Side-chain edits in a nanobody against a Leeuwenhoekiella receiver domain

A surface that mixes greasy side chains, opposite charges and exposed backbone poses a chemical problem: a binder must cover the nonpolar parts while replacing the hydrogen bonds that polar groups lose when water is displaced. Such a site spans helix, loop and strand in the target, a response regulator receiver domain-containing protein from Leeuwenhoekiella. The binder is a 116-residue nanobody.

Target sequence: MEQEVFIIDDDKVICKVHQYLIAHVLKTVTSIFVDAAEALDVIQKNSFSKGYLIYLDINMPELNGWEFIKQLERLKNPERFVIILVTSSVDVADKWKASQFECVKGYVEKPLTKAKLINLNW

Starting nanobody: EVQLVESGGGLVQAGGSLGLSCSASGLTFRLYSMGWYRQAPGKQREFVARIGKFGATKYADTVKGRFTISRDNAKNTVYLQMNSLKPEDTAVYYCSSERRRAPEYWGQGTLVTVSS

Numbering runs sequentially along each chain and follows no antibody scheme. Structures and effects all come from computational prediction, and none is measured. Each step edits the current lead, initially the starting nanobody, and is compared with it.

The first step, R100K in CDR3, is predicted to leave binding about the same. Arginine and lysine both carry a positive charge, and each only grazes target E102. The starting design remains the current lead.

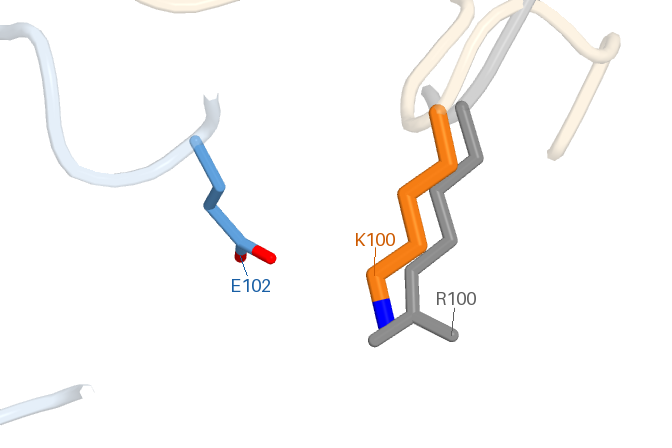
R100K beside target E102, with the old side chain in gray, the new one in orange and target residues in blue. These views use one predicted model apiece and draw its polar contacts as dashes; the text follows the consensus of the predictions, so the two can differ.

Combining E98D with R100K in CDR3 is predicted to strengthen binding. Binder position 98 has no consistent target contact as either acid, but K100 now rests against target E102. Since R100K alone is neutral, the shorter aspartate probably contributes, perhaps by adjusting the loop. Both edits enter the current lead.

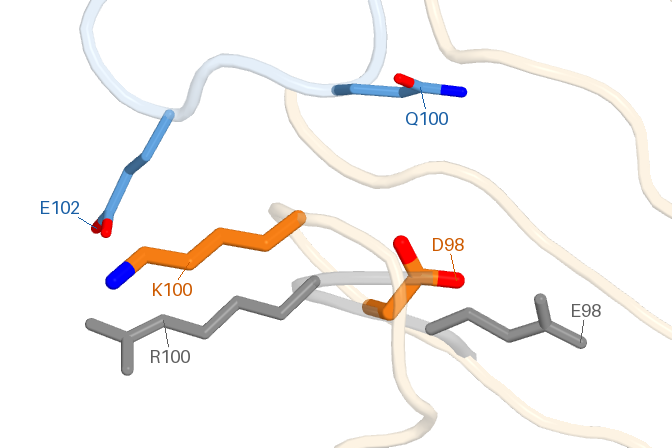
E98D and R100K with target Q100 and E102.

F54L in CDR2 is predicted to weaken binding greatly. The phenylalanine lies against target A98, S99, V104, K105, G106 and Y107, bridging helix, loop and strand. With leucine, the nanobody cannot be reliably placed. Leucine is hydrophobic too, so the loss may reflect its smaller, nonplanar shape. F54 stays.

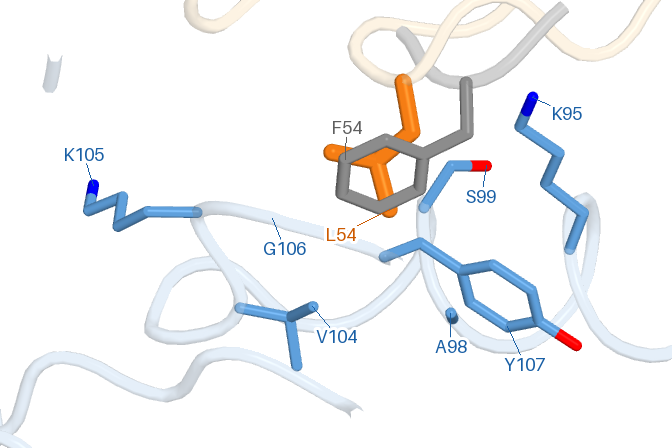
F54L with target K95, A98, S99 and V104 through Y107.

The pair A56W and K100Y underperforms severely in silico and is dropped. In the current lead, CDR2 residue A56 sits against target K95 and W96, and K100 against target E102. The variant has no dependable docked structure. Crowding by tryptophan and loss of the lysine's charge are both plausible causes that this step cannot separate.

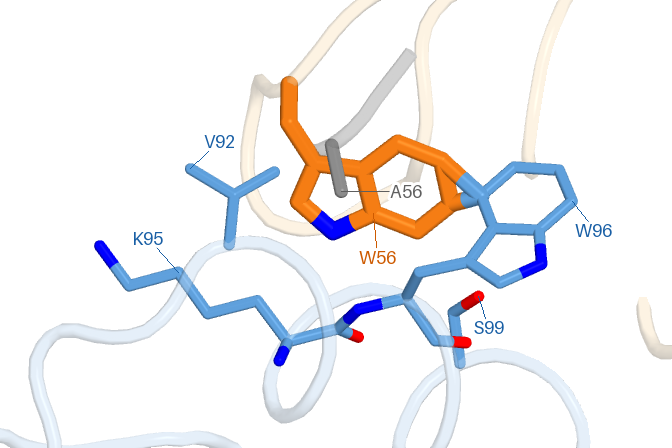
A56W with target V92, K95, W96 and S99.

For L31K in CDR1, the predicted effect is strongly negative. Leucine offers a neutral surface to target K105, whereas lysine would bring a like charge close to it. Repulsion is a reasonable inference, though the variant's placement is too uncertain to show it. Leucine is retained.

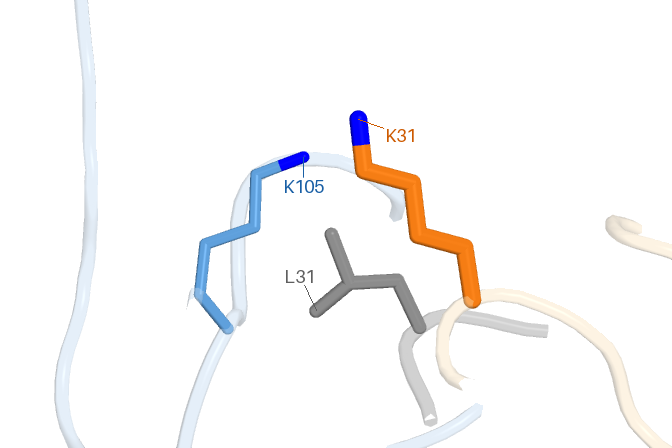
L31K beside target K105.

A56W together with K58A is predicted to diminish binding sharply, and neither is kept. Both original CDR2 residues touch target W96, and A56 also meets target K95. The edits add a bulky ring while removing a long chain that can lie along the target's indole. The resulting complex is poorly defined, and either could be responsible.

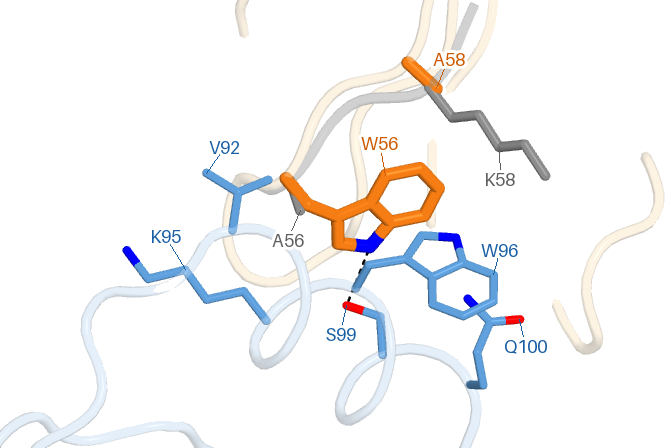
A56W and K58A with target V92, K95, W96, S99 and Q100.

The F54H variant is predicted to bind far more weakly and is set aside. Histidine keeps a flat ring, but a smaller, more polar one, which may poorly suit phenylalanine's place beside target A98, V104 and Y107. No trustworthy binding orientation emerges.

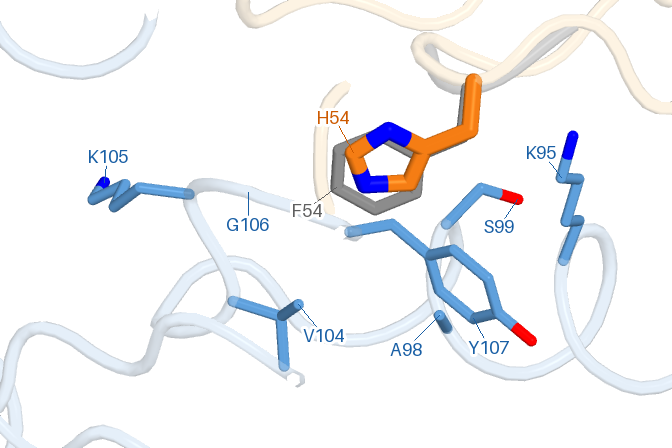
F54H laid onto the earlier design's pose, with target K95, A98, S99 and V104 through Y107.

T57L with K58N, both in CDR2, is predicted to weaken binding. Leucine brushes target W96 just as threonine does, and asparagine still lies against that ring in place of lysine. These similar contacts neither explain the decline nor assign it to one edit. The current lead is unchanged.

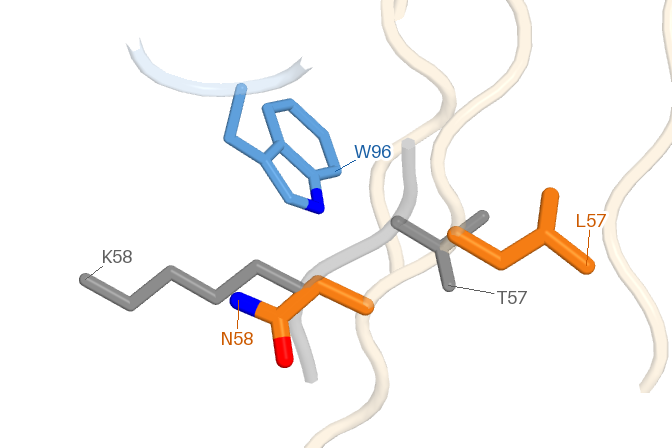
T57L and K58N beside target W96.

S33R in CDR1 underperforms by a wide margin in silico. The small serine only just reaches target S99, and with arginine the nanobody finds no convincing position. A long, charged side chain may be hard to accommodate this near the target helix. The edit is discarded.

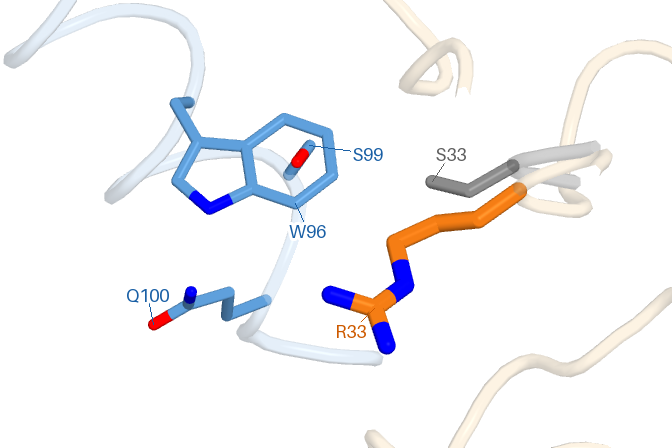
S33R with target W96, S99 and Q100.

The predicted effect of F54I is strongly negative, so phenylalanine stays. Isoleucine is nonpolar but branches near the backbone, and probably cannot reproduce the ring's broad contact from target A98 across to Y107. As with leucine, the docking becomes unreliable.

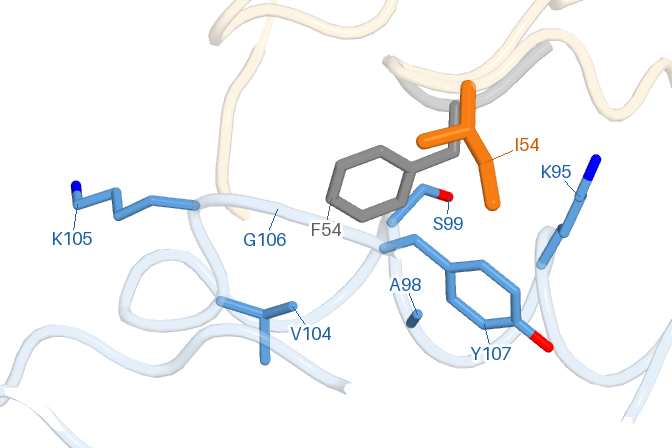
F54I laid onto the earlier design's pose, with target K95, A98, S99 and V104 through Y107.

A56L paired with R101Y is predicted to diminish binding greatly. Leucine enlarges the side chain facing target K95 and W96, while tyrosine replaces a CDR3 arginine that lies against target Q100 and hydrogen bonds to it. No reliable complex results, the cost cannot be divided between the edits, and both are dropped.

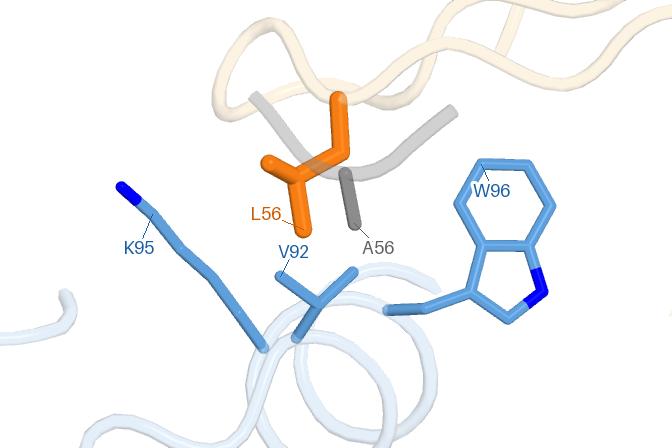
A56L with target V92, K95 and W96.

With A56V alone, the nanobody is predicted to bind much more weakly. Valine adds only two methyl groups where alanine meets target K95 and W96, yet the binding orientation becomes uncertain. This suggests very little spare room, consistent with the leucine and tryptophan variants. A56 is retained.

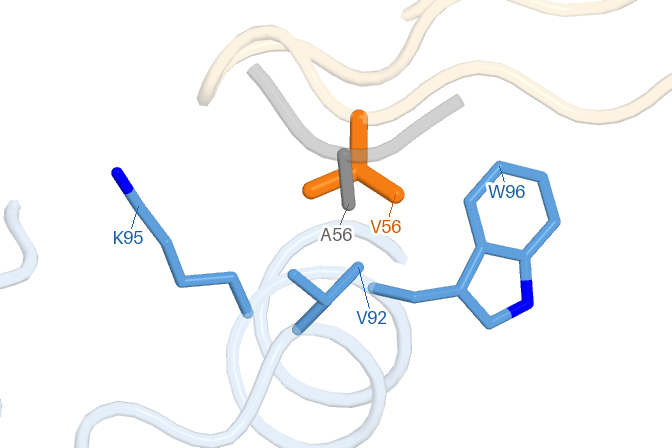
A56V with target V92, K95 and W96.

F54Y is predicted to weaken binding drastically and is not adopted. Tyrosine preserves the ring that contacts target A98, S99 and V104 through Y107, but the variant has no settled placement. Its hydroxyl may clash or be buried without a partner. Taken together, the edits here suggest that size, flatness and low polarity all matter.

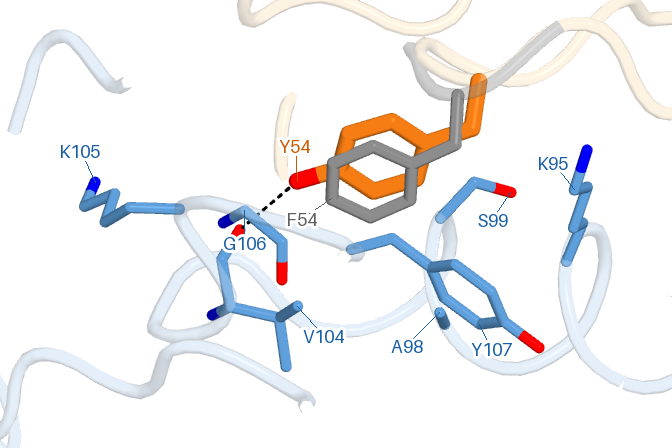
F54Y with target K95, A98, S99 and V104 through Y107.

R30N in CDR1 underperforms in silico, so arginine stays. It trades contact with target W122 for a hydrogen bond to the backbone of target N121. Binder K100 also gains a salt bridge to target E102, while binder L31 loses contact with target K105. The polar gains apparently do not repay the lost packing.

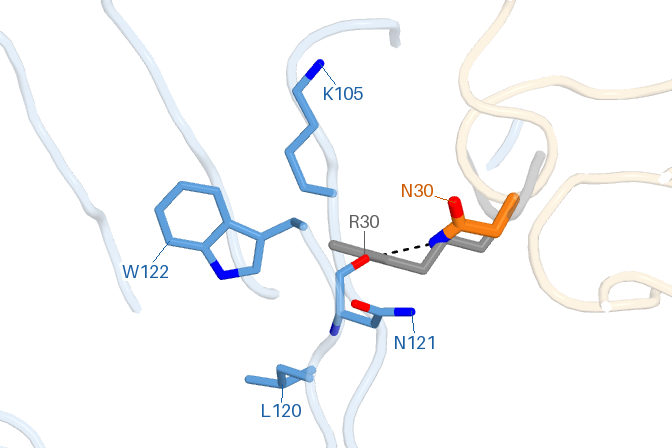
R30N with target K105, L120, N121 and W122.

T57Y in CDR2 is predicted to boost binding and enters the current lead. Tyrosine, like threonine, only skims target W96. The gains appear elsewhere: binder R50 hydrogen bonds to target S99, and binder R99 forms a backbone-to-backbone hydrogen bond with target E102. The benefit may therefore be indirect, through a small change in how the nanobody sits.

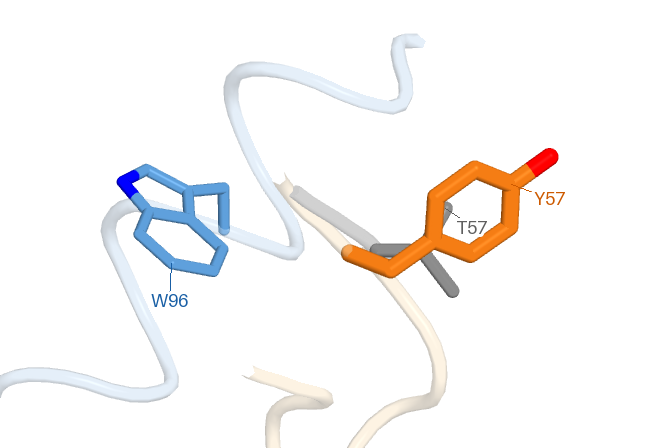
T57Y beside target W96.

L31Y is predicted to make little difference to binding. Tyrosine keeps leucine's contact with target K105 and also reaches target W122, but binder R30 loses its own contact with that tryptophan. One contact seems simply to replace another, and the current lead keeps leucine.

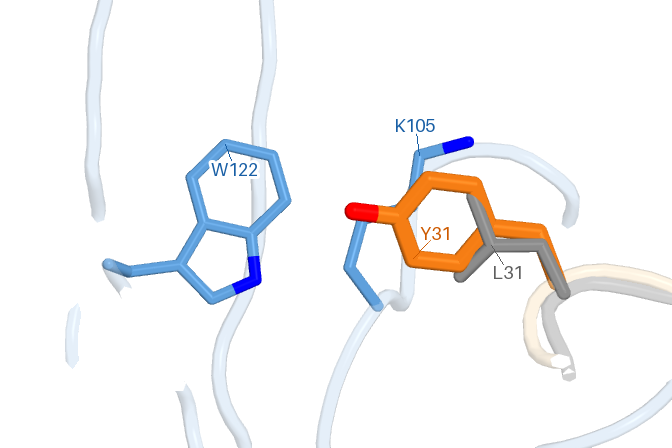
L31Y with target K105 and W122.

When L31Y is combined with R99H, the predicted effect is strongly negative. CDR3 residue R99 normally holds target E102 through packing, a salt bridge and a backbone hydrogen bond, and this variant cannot be docked with any certainty. Because L31Y alone is neutral, the likely cause is histidine, which is shorter and mostly uncharged. Neither edit is kept.

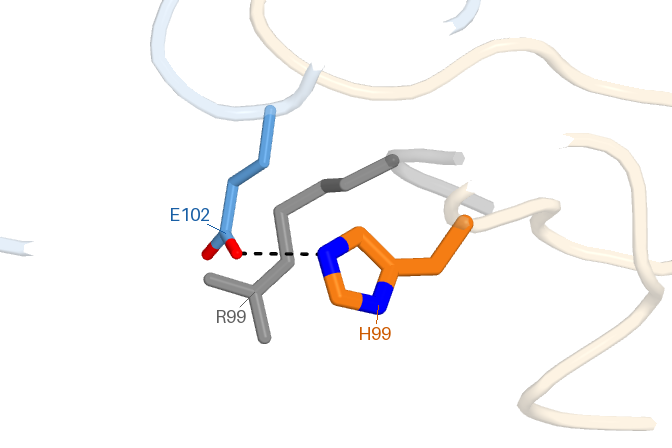
R99H beside target E102.

The S33N variant is predicted to bind more tightly and becomes the current lead. Where serine hardly reaches target S99, asparagine rests against it and hydrogen bonds to its backbone. A compact, neutral amide seems to span the gap without arginine's bulk or charge. The gain comes despite binder R30 losing contact with target W122 and binder R50 losing its hydrogen bond to target S99.

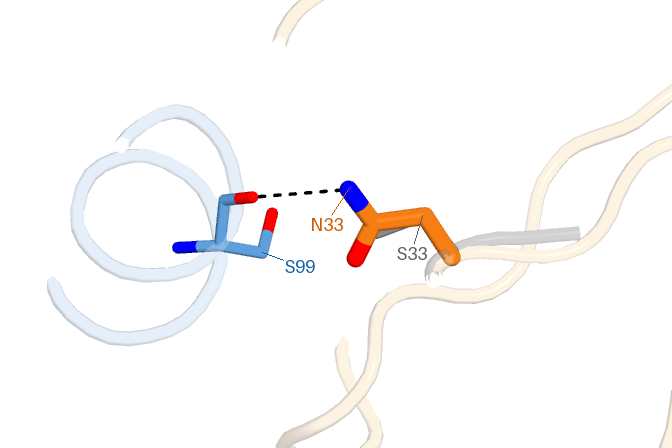
S33N beside target S99.

The best design overall carries S33N, T57Y, E98D and R100K. It greatly outperforms the starting nanobody in silico, and its interface is modelled with confidence.

Final nanobody: EVQLVESGGGLVQAGGSLGLSCSASGLTFRLYNMGWYRQAPGKQREFVARIGKFGAYKYADTVKGRFTISRDNAKNTVYLQMNSLKPEDTAVYYCSSDRKRAPEYWGQGTLVTVSS

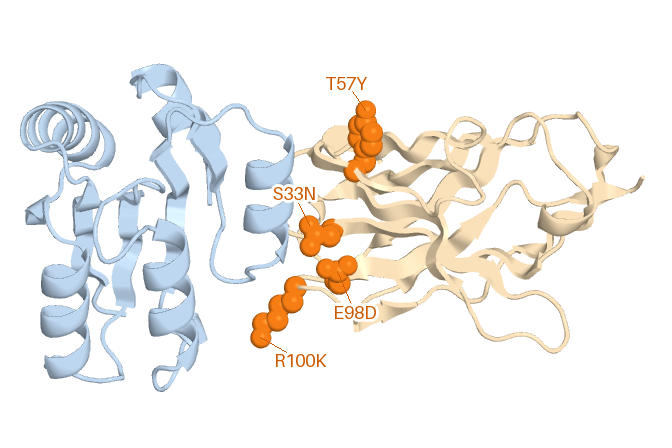
The final complex, with the target in pale blue, the binder in pale orange and side chains that differ from the start as orange spheres.

For this target, the predictions favor a closely fitted CDR2, with phenylalanine at binder position 54 against target A98, S99 and V104 through Y107, and a small alanine at 56 against target K95 and W96. Binder R50 and K58 also lie against target W96, and binder K53 hydrogen bonds to the backbone of target F101 and V104, although none of these three is edited in isolation. Tyrosine at binder position 57 appears to help indirectly.

In CDR3, the predictions favor arginine at 99 to pair with target E102, supported by the combination of D98 and K100, while binder R101 hydrogen bonds to target Q100. In CDR1, they favor asparagine at 33 to reach the backbone of target S99, an uncharged leucine or tyrosine at 31 beside target K105, and arginine at 30 near target N121 and W122. They argue against replacing F54 even with close relatives, enlarging A56, placing lysine at 31 or arginine at 33, and giving up the charge and reach of R99.